Designing a minibinder against a bacterial DUF2958 protein

A tyrosine on a β-strand marks this site, offering a partner both a backbone to pair with and an aromatic ring to lean on. It belongs to a bacterial DUF2958 domain-containing protein, the target of a 68-residue minibinder. Every structure and effect described here is computed, with no binding measurements involved.

Target sequence: MKLLTQEIKNKLPKLYETESVPLKEKEIVCKFFNPCGAGTWYVVEGQQEEDNFILWGLVDLHEQEFGYFSLKELESIRLPFGLKIERDLHFTDSQVKDFWDRAWPKSLLRGL

Starting binder: EIVIRVQSVKKGGQTYFDVIYRDKNGIIKEKRFSLLFPLDLNDDDDIKKLFKHSSLAKKYYEEYKKNQ

The tyrosine is target Y68. Binder R32 and S34, on the fourth strand, hydrogen-bond to its backbone, while F33 lies against it. To one side, the binder's first two strands meet target L61, E63 and E65. To the other, a binder loop reaches target W41, E73 and I77, and the binder's helices approach target E49 and N52. Residues below are the binder's unless labelled as the target's. Each design is compared with the reference, the best so far, beginning with the starting binder.

Design 1. With E1->K/Y16->R/K31->E/Y60->N, predicted affinity is far lower. No reliable pose emerges. In the reference, Y16 hydrogen-bonds to target E63 and rests on target E65, while K31 bonds to the target's own Y16 and lies against target Y68. Arginine might seem suited to those glutamates, but it sacrifices the ring, and any of the edits could be responsible.

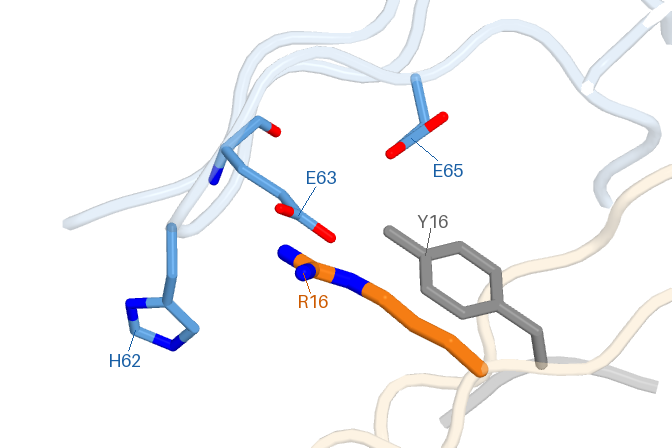
Y16->R overlaid on the reference pose near target H62, E63 and E65, with the old side chain gray, the new one orange and target residues blue. Here and below, any dashes link polar atoms that lie close in one sampled model; a bond that most other predictions lack is treated as absent in the text.

Design 2. E30->Q/F33->M/S34->G/S55->A is strongly disfavored by the calculation. The binder has no dependable placement. F33 had covered target Y68, and S34 had paired with its backbone while touching target V59. Glycine is a poor strand former, so this pairing may loosen just as the neighboring ring disappears.

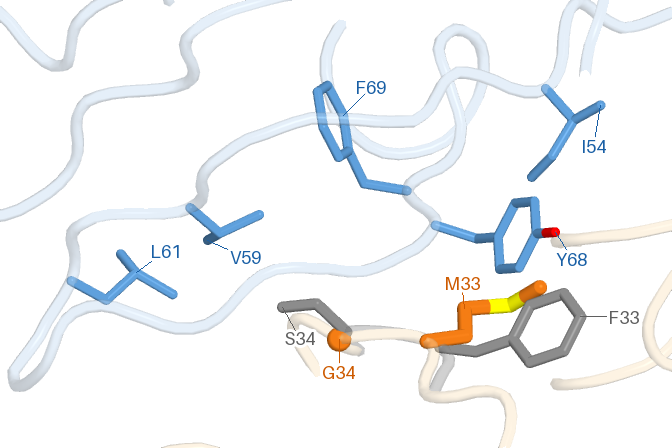
S34->G and F33->M overlaid on the reference pose, with target V59, L61 and Y68.

Design 3. For K11->H/G12->T/Q14->I, computed binding goes down sharply. K11 in the first strand had formed salt bridges with target E63 and E65, whereas histidine only grazes target H62. T12 settles against that same residue and I14 keeps the contact with target L61, but S34 leaves target V59. Losing positive charge beside the glutamates is a plausible cost.

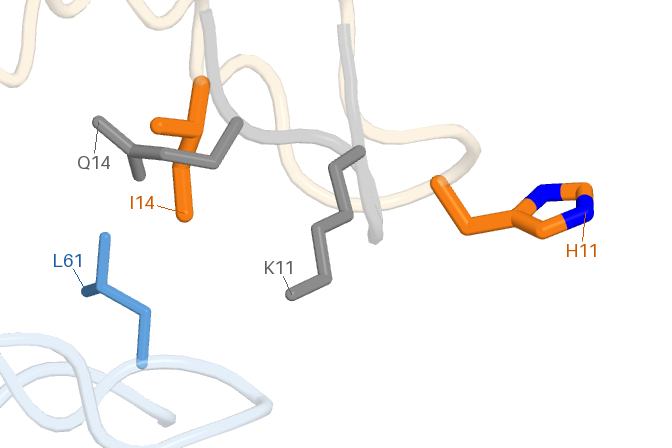
K11->H and Q14->I beside target L61, with the old binder overlaid on the new pose.

Design 4. E1->N/K29->V/L35->T brings a predicted loss. V29, in the third strand, gains contact with target R110 and G111, and Q14 finds hydrogen bonds to the target backbone. However, Y16 loses its bond to target E63, and H53 moves off target F69 and S70. The new contacts apparently fail to replace the old.

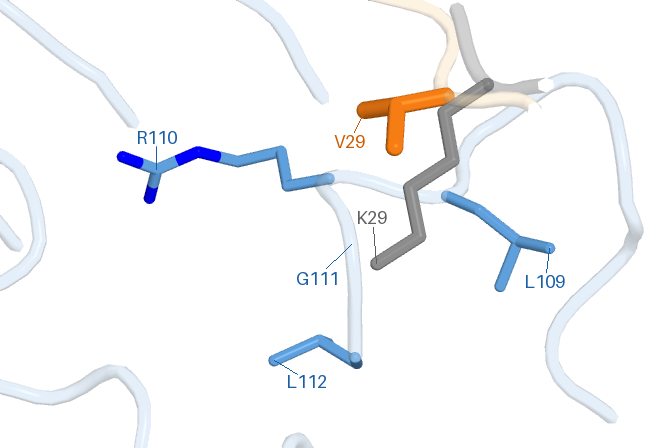
K29->V beside target L109, R110, G111 and L112.

Design 5. Q14->R/K52->Y/Y60->K is predicted to be very harmful. Q14 had rested on target L61, while K52 and Y60, both helical, only skimmed the target. The variant's pose is too uncertain to show which change matters.

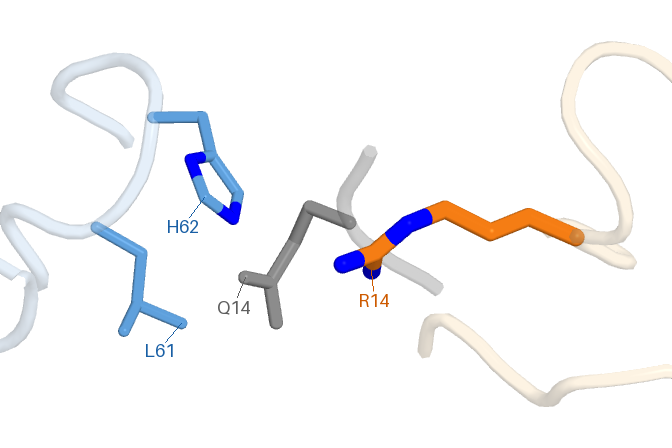
Q14->R overlaid on the reference pose near target L61 and H62.

Design 6. Predicted affinity is lower with K11->I/Y16->F/E30->K/L56->M. I11 still touches target E63 but cannot form salt bridges, and F16 stays on target E65 but lacks the hydroxyl that bonded to target E63. K30 reaches target G111 and L112, and M56 behaves much like leucine. The acidic patch seems to need polar partners as well as cover.

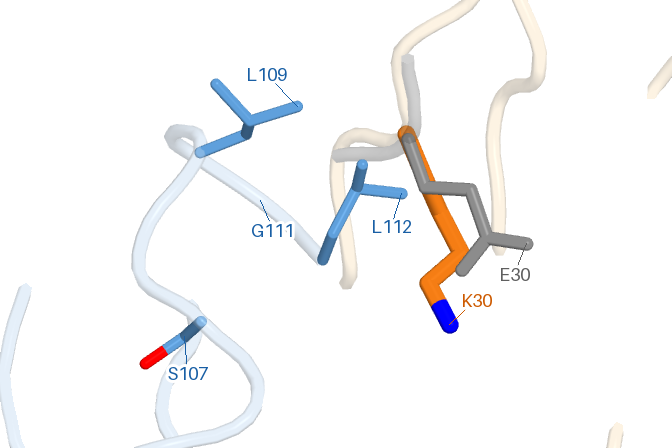
E30->K with target S107, L109, G111 and L112.

Design 7. Y16->W/S34->T/H53->F/S54->K produces a large predicted loss. No convincing complex forms. H53, in the first helix, had hydrogen-bonded to target E73 through its side chain, which phenylalanine cannot do, and tryptophan removes the Y16 hydroxyl. With the paired strand also altered, the cause remains open.

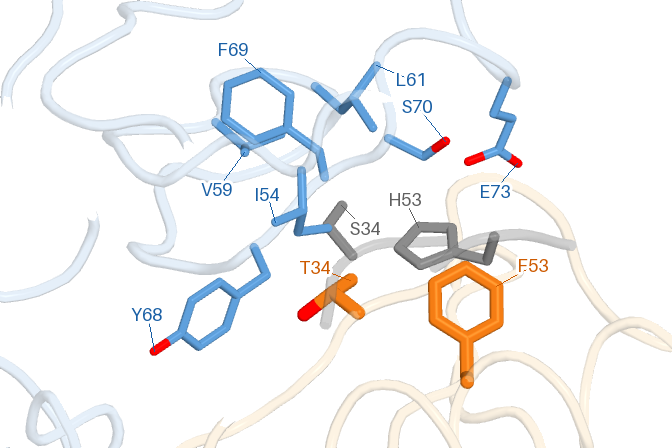
H53->F and S34->T overlaid on the reference pose, with target V59, Y68, F69, S70 and E73.

Design 8. The calculation heavily disfavors E1->Q/Q14->W/R32->I/L35->R. The binder's position becomes uncertain. R32 had combined backbone pairing to target Y68 with a salt bridge to target E65, and isoleucine could preserve only the former. A bulky tryptophan beside target L61 may add to the trouble.

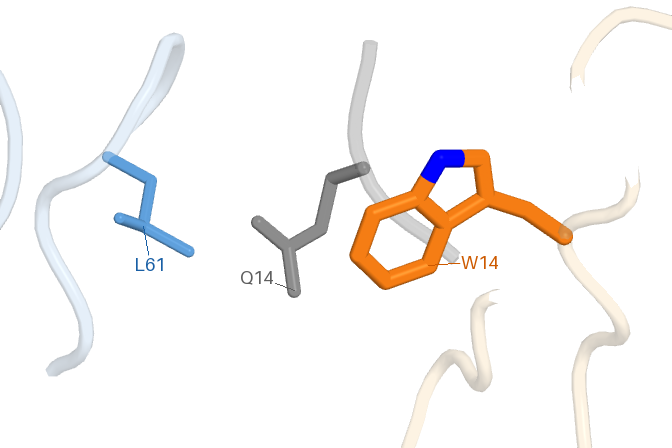
Q14->W overlaid on the reference pose beside target L61.

Design 9. With K11->E/R32->K/S34->L, computed binding goes down steeply. K32 keeps the salt bridge to target E65, and L34 extends from target V59 to G67. But E11 puts negative charge beside target E63 and E65, and Y16 loses contact with both. Repulsion is the likeliest explanation, and it could mask any benefit from leucine.

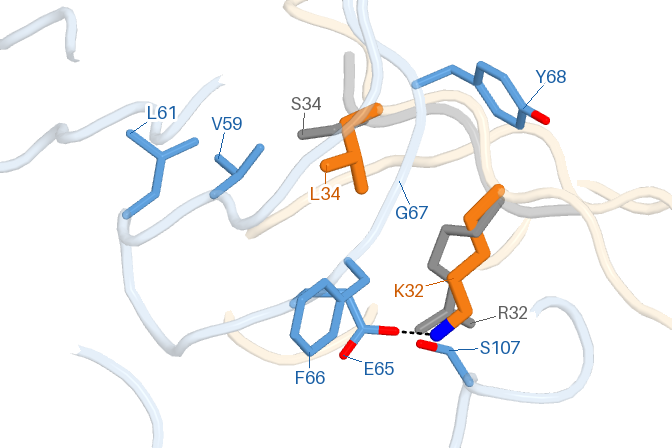
S34->L and R32->K with target V59, E65, G67, Y68 and S107.

Design 10. K31->R/R32->D/L36->F/F37->L leaves predicted affinity much lower. There is no trustworthy pose to inspect. Aspartate replaces the positive partner of target E65 with a like charge, a probable liability. That makes it hard to judge the loop edits, where L36 had touched target W41, E73 and I77, and F37 had rested on target E73.

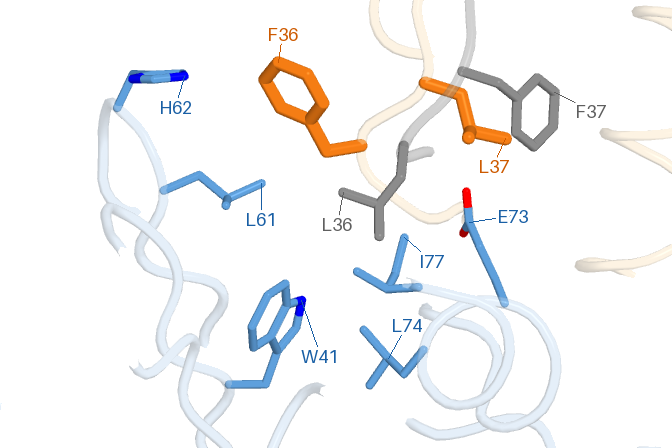
L36->F and F37->L overlaid on the reference pose near target W41, E73, L74 and I77.

Design 11. E30->A/S34->F/L36->F/H53->V yields a predicted gain and becomes the reference. F34 keeps the backbone pairing and spreads over target V59, L61, E65 and G67. Since glycine has no side chain, it plausibly leaves room for the ring. F36 adds target L74 to the loop's contacts, A30 touches target L108, and V53 rests on target E73, giving up histidine's contacts with target F69 and S70. Fuller hydrophobic packing probably helps, though no edit is isolated. F36 also appeared in design 10, so its context evidently matters.

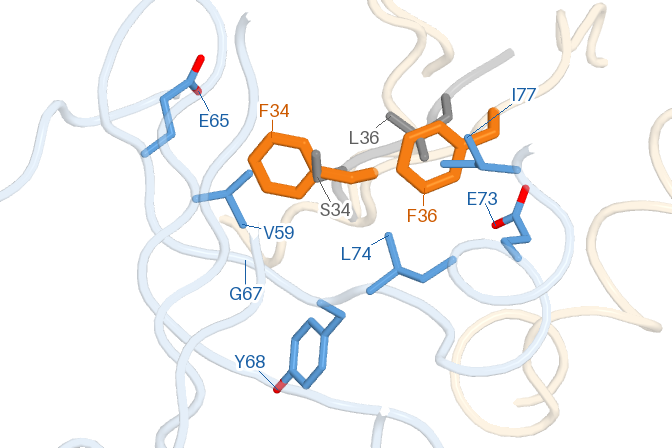
S34->F and L36->F with target V59, E65, G67, E73, L74 and I77.

Design 12. Computed binding goes up with I27->K/K29->R/P31 replacing lysine (K31->P), and these edits are carried forward. R29 forms a salt bridge with target E19, where lysine had only brushed target L109. P31 gives up a hydrogen bond to target Y16 but stays against target Y68, and may stiffen the loop before the paired strand. K27 has no lasting contact here.

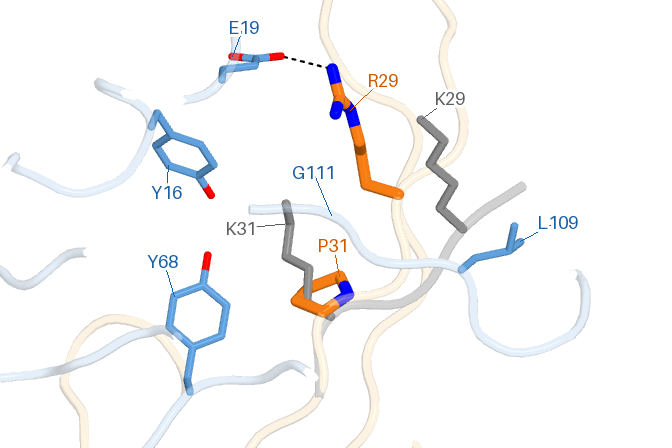
K31->P and K29->R with target Y16, E19 and Y68.

Design 13. G12->K/F34->I/F37->Y/Y60->L is predicted to be harmful. I34 no longer reaches target L61, and L60 loses the hydrogen bond that Y60 now makes to target Y16. K12 trades a backbone bond to target H62 for contact with target E63, while Y37 sits much as phenylalanine did. Reduced coverage at 34 and the missing hydroxyl at 60 are both reasonable suspects.

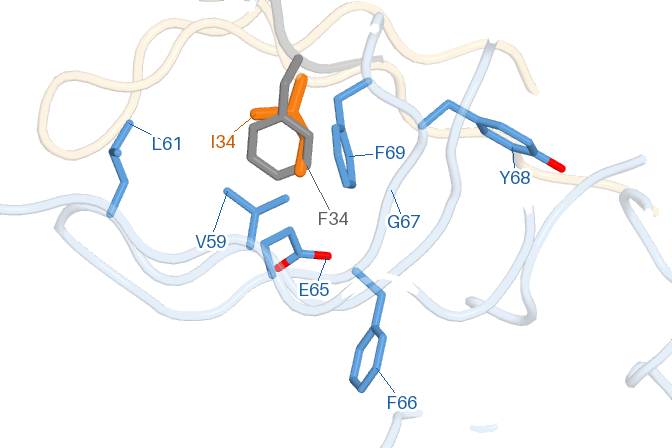
F34->I with target V59, L61, E65 and G67.

Design 14. I2->E/R5->K/V6->A is favored by the calculation, making it the next reference. None of these first-strand positions holds a contact with the target, before or after. Elsewhere, D18 and the backbones of V19 and A30 engage target R110. A subtle adjustment of the binder's sheet could be responsible, but the contacts do not show how.

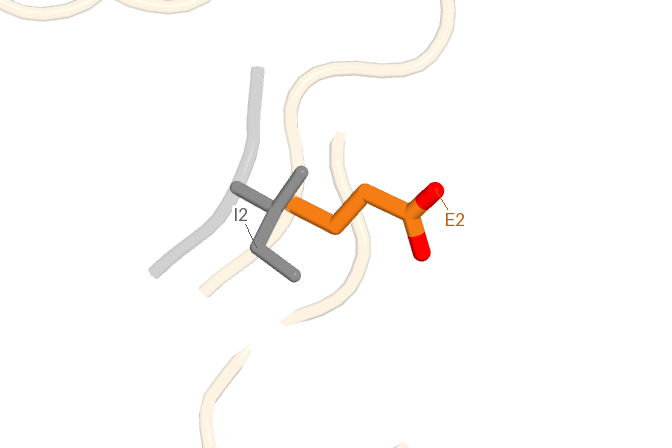
I2->E, with no target residue close enough to draw.

Design 15. G13->K/I47->V/K49->R leaves predicted affinity about the same, and the reference stays. These loop and helix positions make no regular contact with the target. G12 loses its backbone bond to target H62 at little apparent cost.

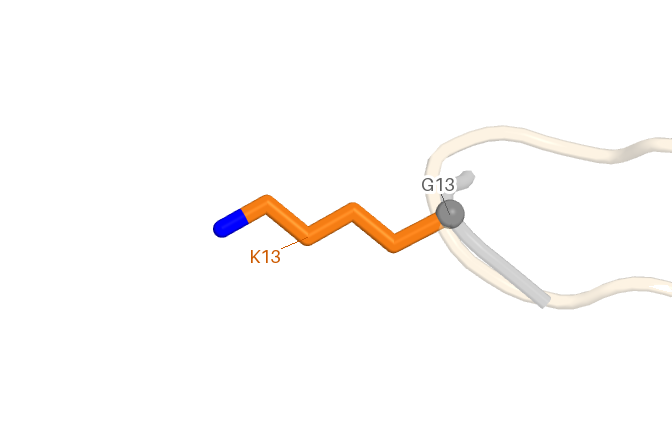
G13->K, with no target residue within drawing range.

Design 16. For F33->A/V53->A/Y60->T, the predicted loss is large. The complex no longer has a reliable pose. Alanine strips away the ring that lay on target Y68, and threonine is probably too short to replace the Y60 bond to target Y16. V53 had bonded to target N52 through its backbone, which alanine could in principle still do.

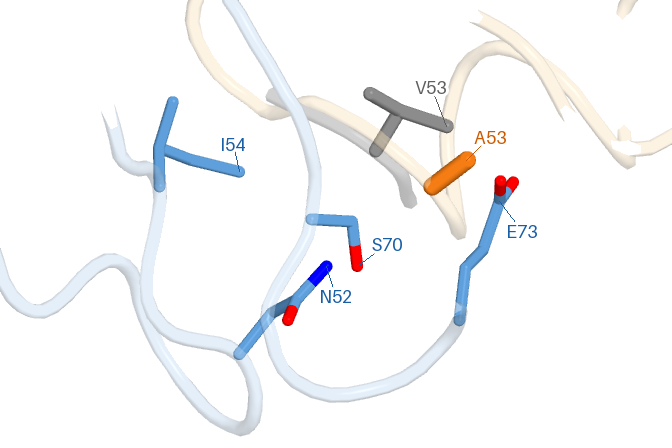
V53->A near target N52, I54, S70 and E73.

Design 17. F34->A/F36->L/V53->L is disfavored by the calculation. A34 keeps the strand pairing, but its side chain touches only target V59. L36 leaves target L74 while picking up target W41 and L61, and L53 adds a backbone bond to target S70. The result supports the inference that the large rings fill this surface better, although their roles are not separated.

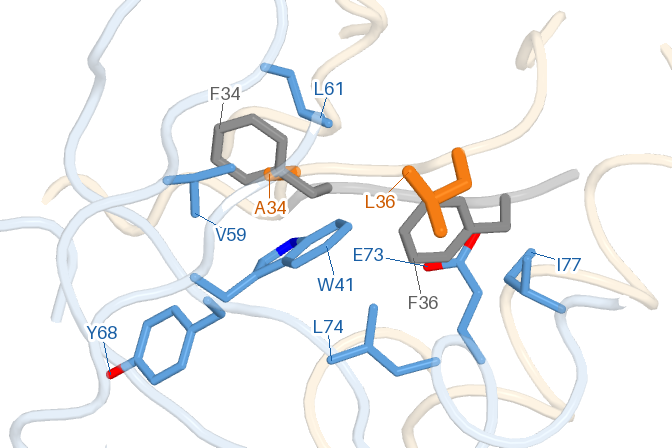
F34->A and F36->L with target W41, V59, L61, L74 and I77.

Design 18. Computed binding goes down with Q14->T/R29->K/P31->A/V53->H. T14 only grazes target L61, and A31 lacks the backbone bond to target R110 seen with proline. D18 also loses its salt bridge to that arginine. K29 still pairs with target E19 and H53 regains target F69 and S70, so the cost may lie around target L61 and R110.

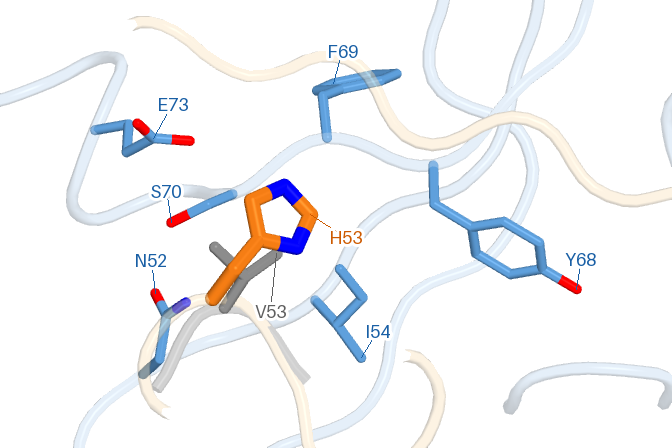
V53->H with target N52, F69, S70 and E73.

Design 19. I4->L/K49->R/E62->L/E63->L is predicted to be helpful and is kept. None of the edited residues has a persistent target contact. K27 gains a salt bridge to target E19, while F36 loses its backbone bond to target E73. Removing glutamates from the second helix might suit an acidic target surface or alter the binder's fold, but the direct contacts leave the gain largely unexplained.

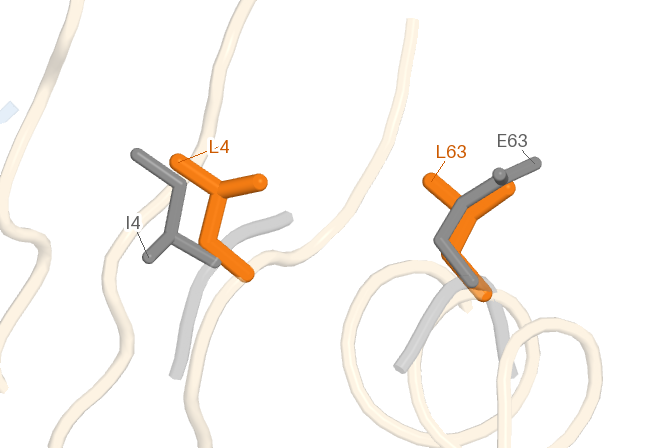
I4->L and E63->L on the binder, with no target residue near enough to show.

Design 19 is the best overall, combining the edits of designs 11, 12, 14 and 19. Its predicted affinity is far higher than the starting binder's, and its interface is modelled with confidence.

Final binder: EEVLKAQSVKKGGQTYFDVIYRDKNGKIRAPRFFLFFPLDLNDDDDIKRLFKVSSLAKKYYLLYKKNQ

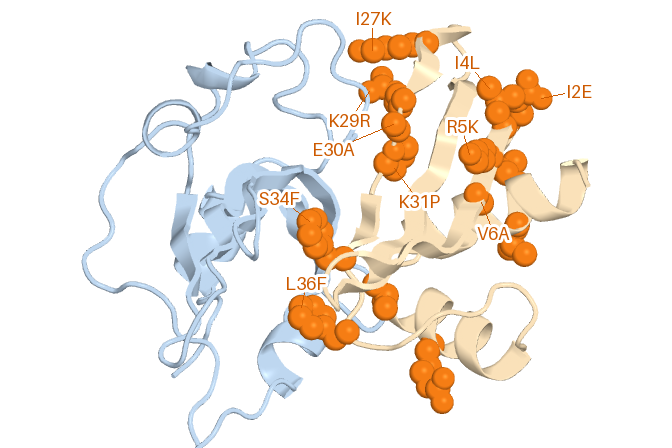
The final complex, with the target pale blue, the binder pale orange and side chains that differ from the start as orange spheres.

The predictions favor a binder strand paired with target Y68 through positions 32 and 34, surrounded by aromatic side chains. F33 lies on that tyrosine, F34 covers target V59, L61 and G67, and F36 meets target L74 and I77. Nearby, the favored design has proline at 31 and a compact valine at 53, with Q14 on target L61.

Around this core, the calculations prefer complementary charge: K11 and R32 facing target E63 and E65, K27 and R29 facing target E19, and D18 facing target R110. Tyrosines at 16 and 60 supply hydrogen bonds to target E65 and target Y16, respectively.

The changes to avoid, according to the predictions, are acidic residues at 11 or 32, loss of the positive charge at either, smaller side chains at 33 or 34, and replacement of those tyrosines. Because the edits always come in groups, each preference is an inference, and positions outside the interface can also shift computed binding.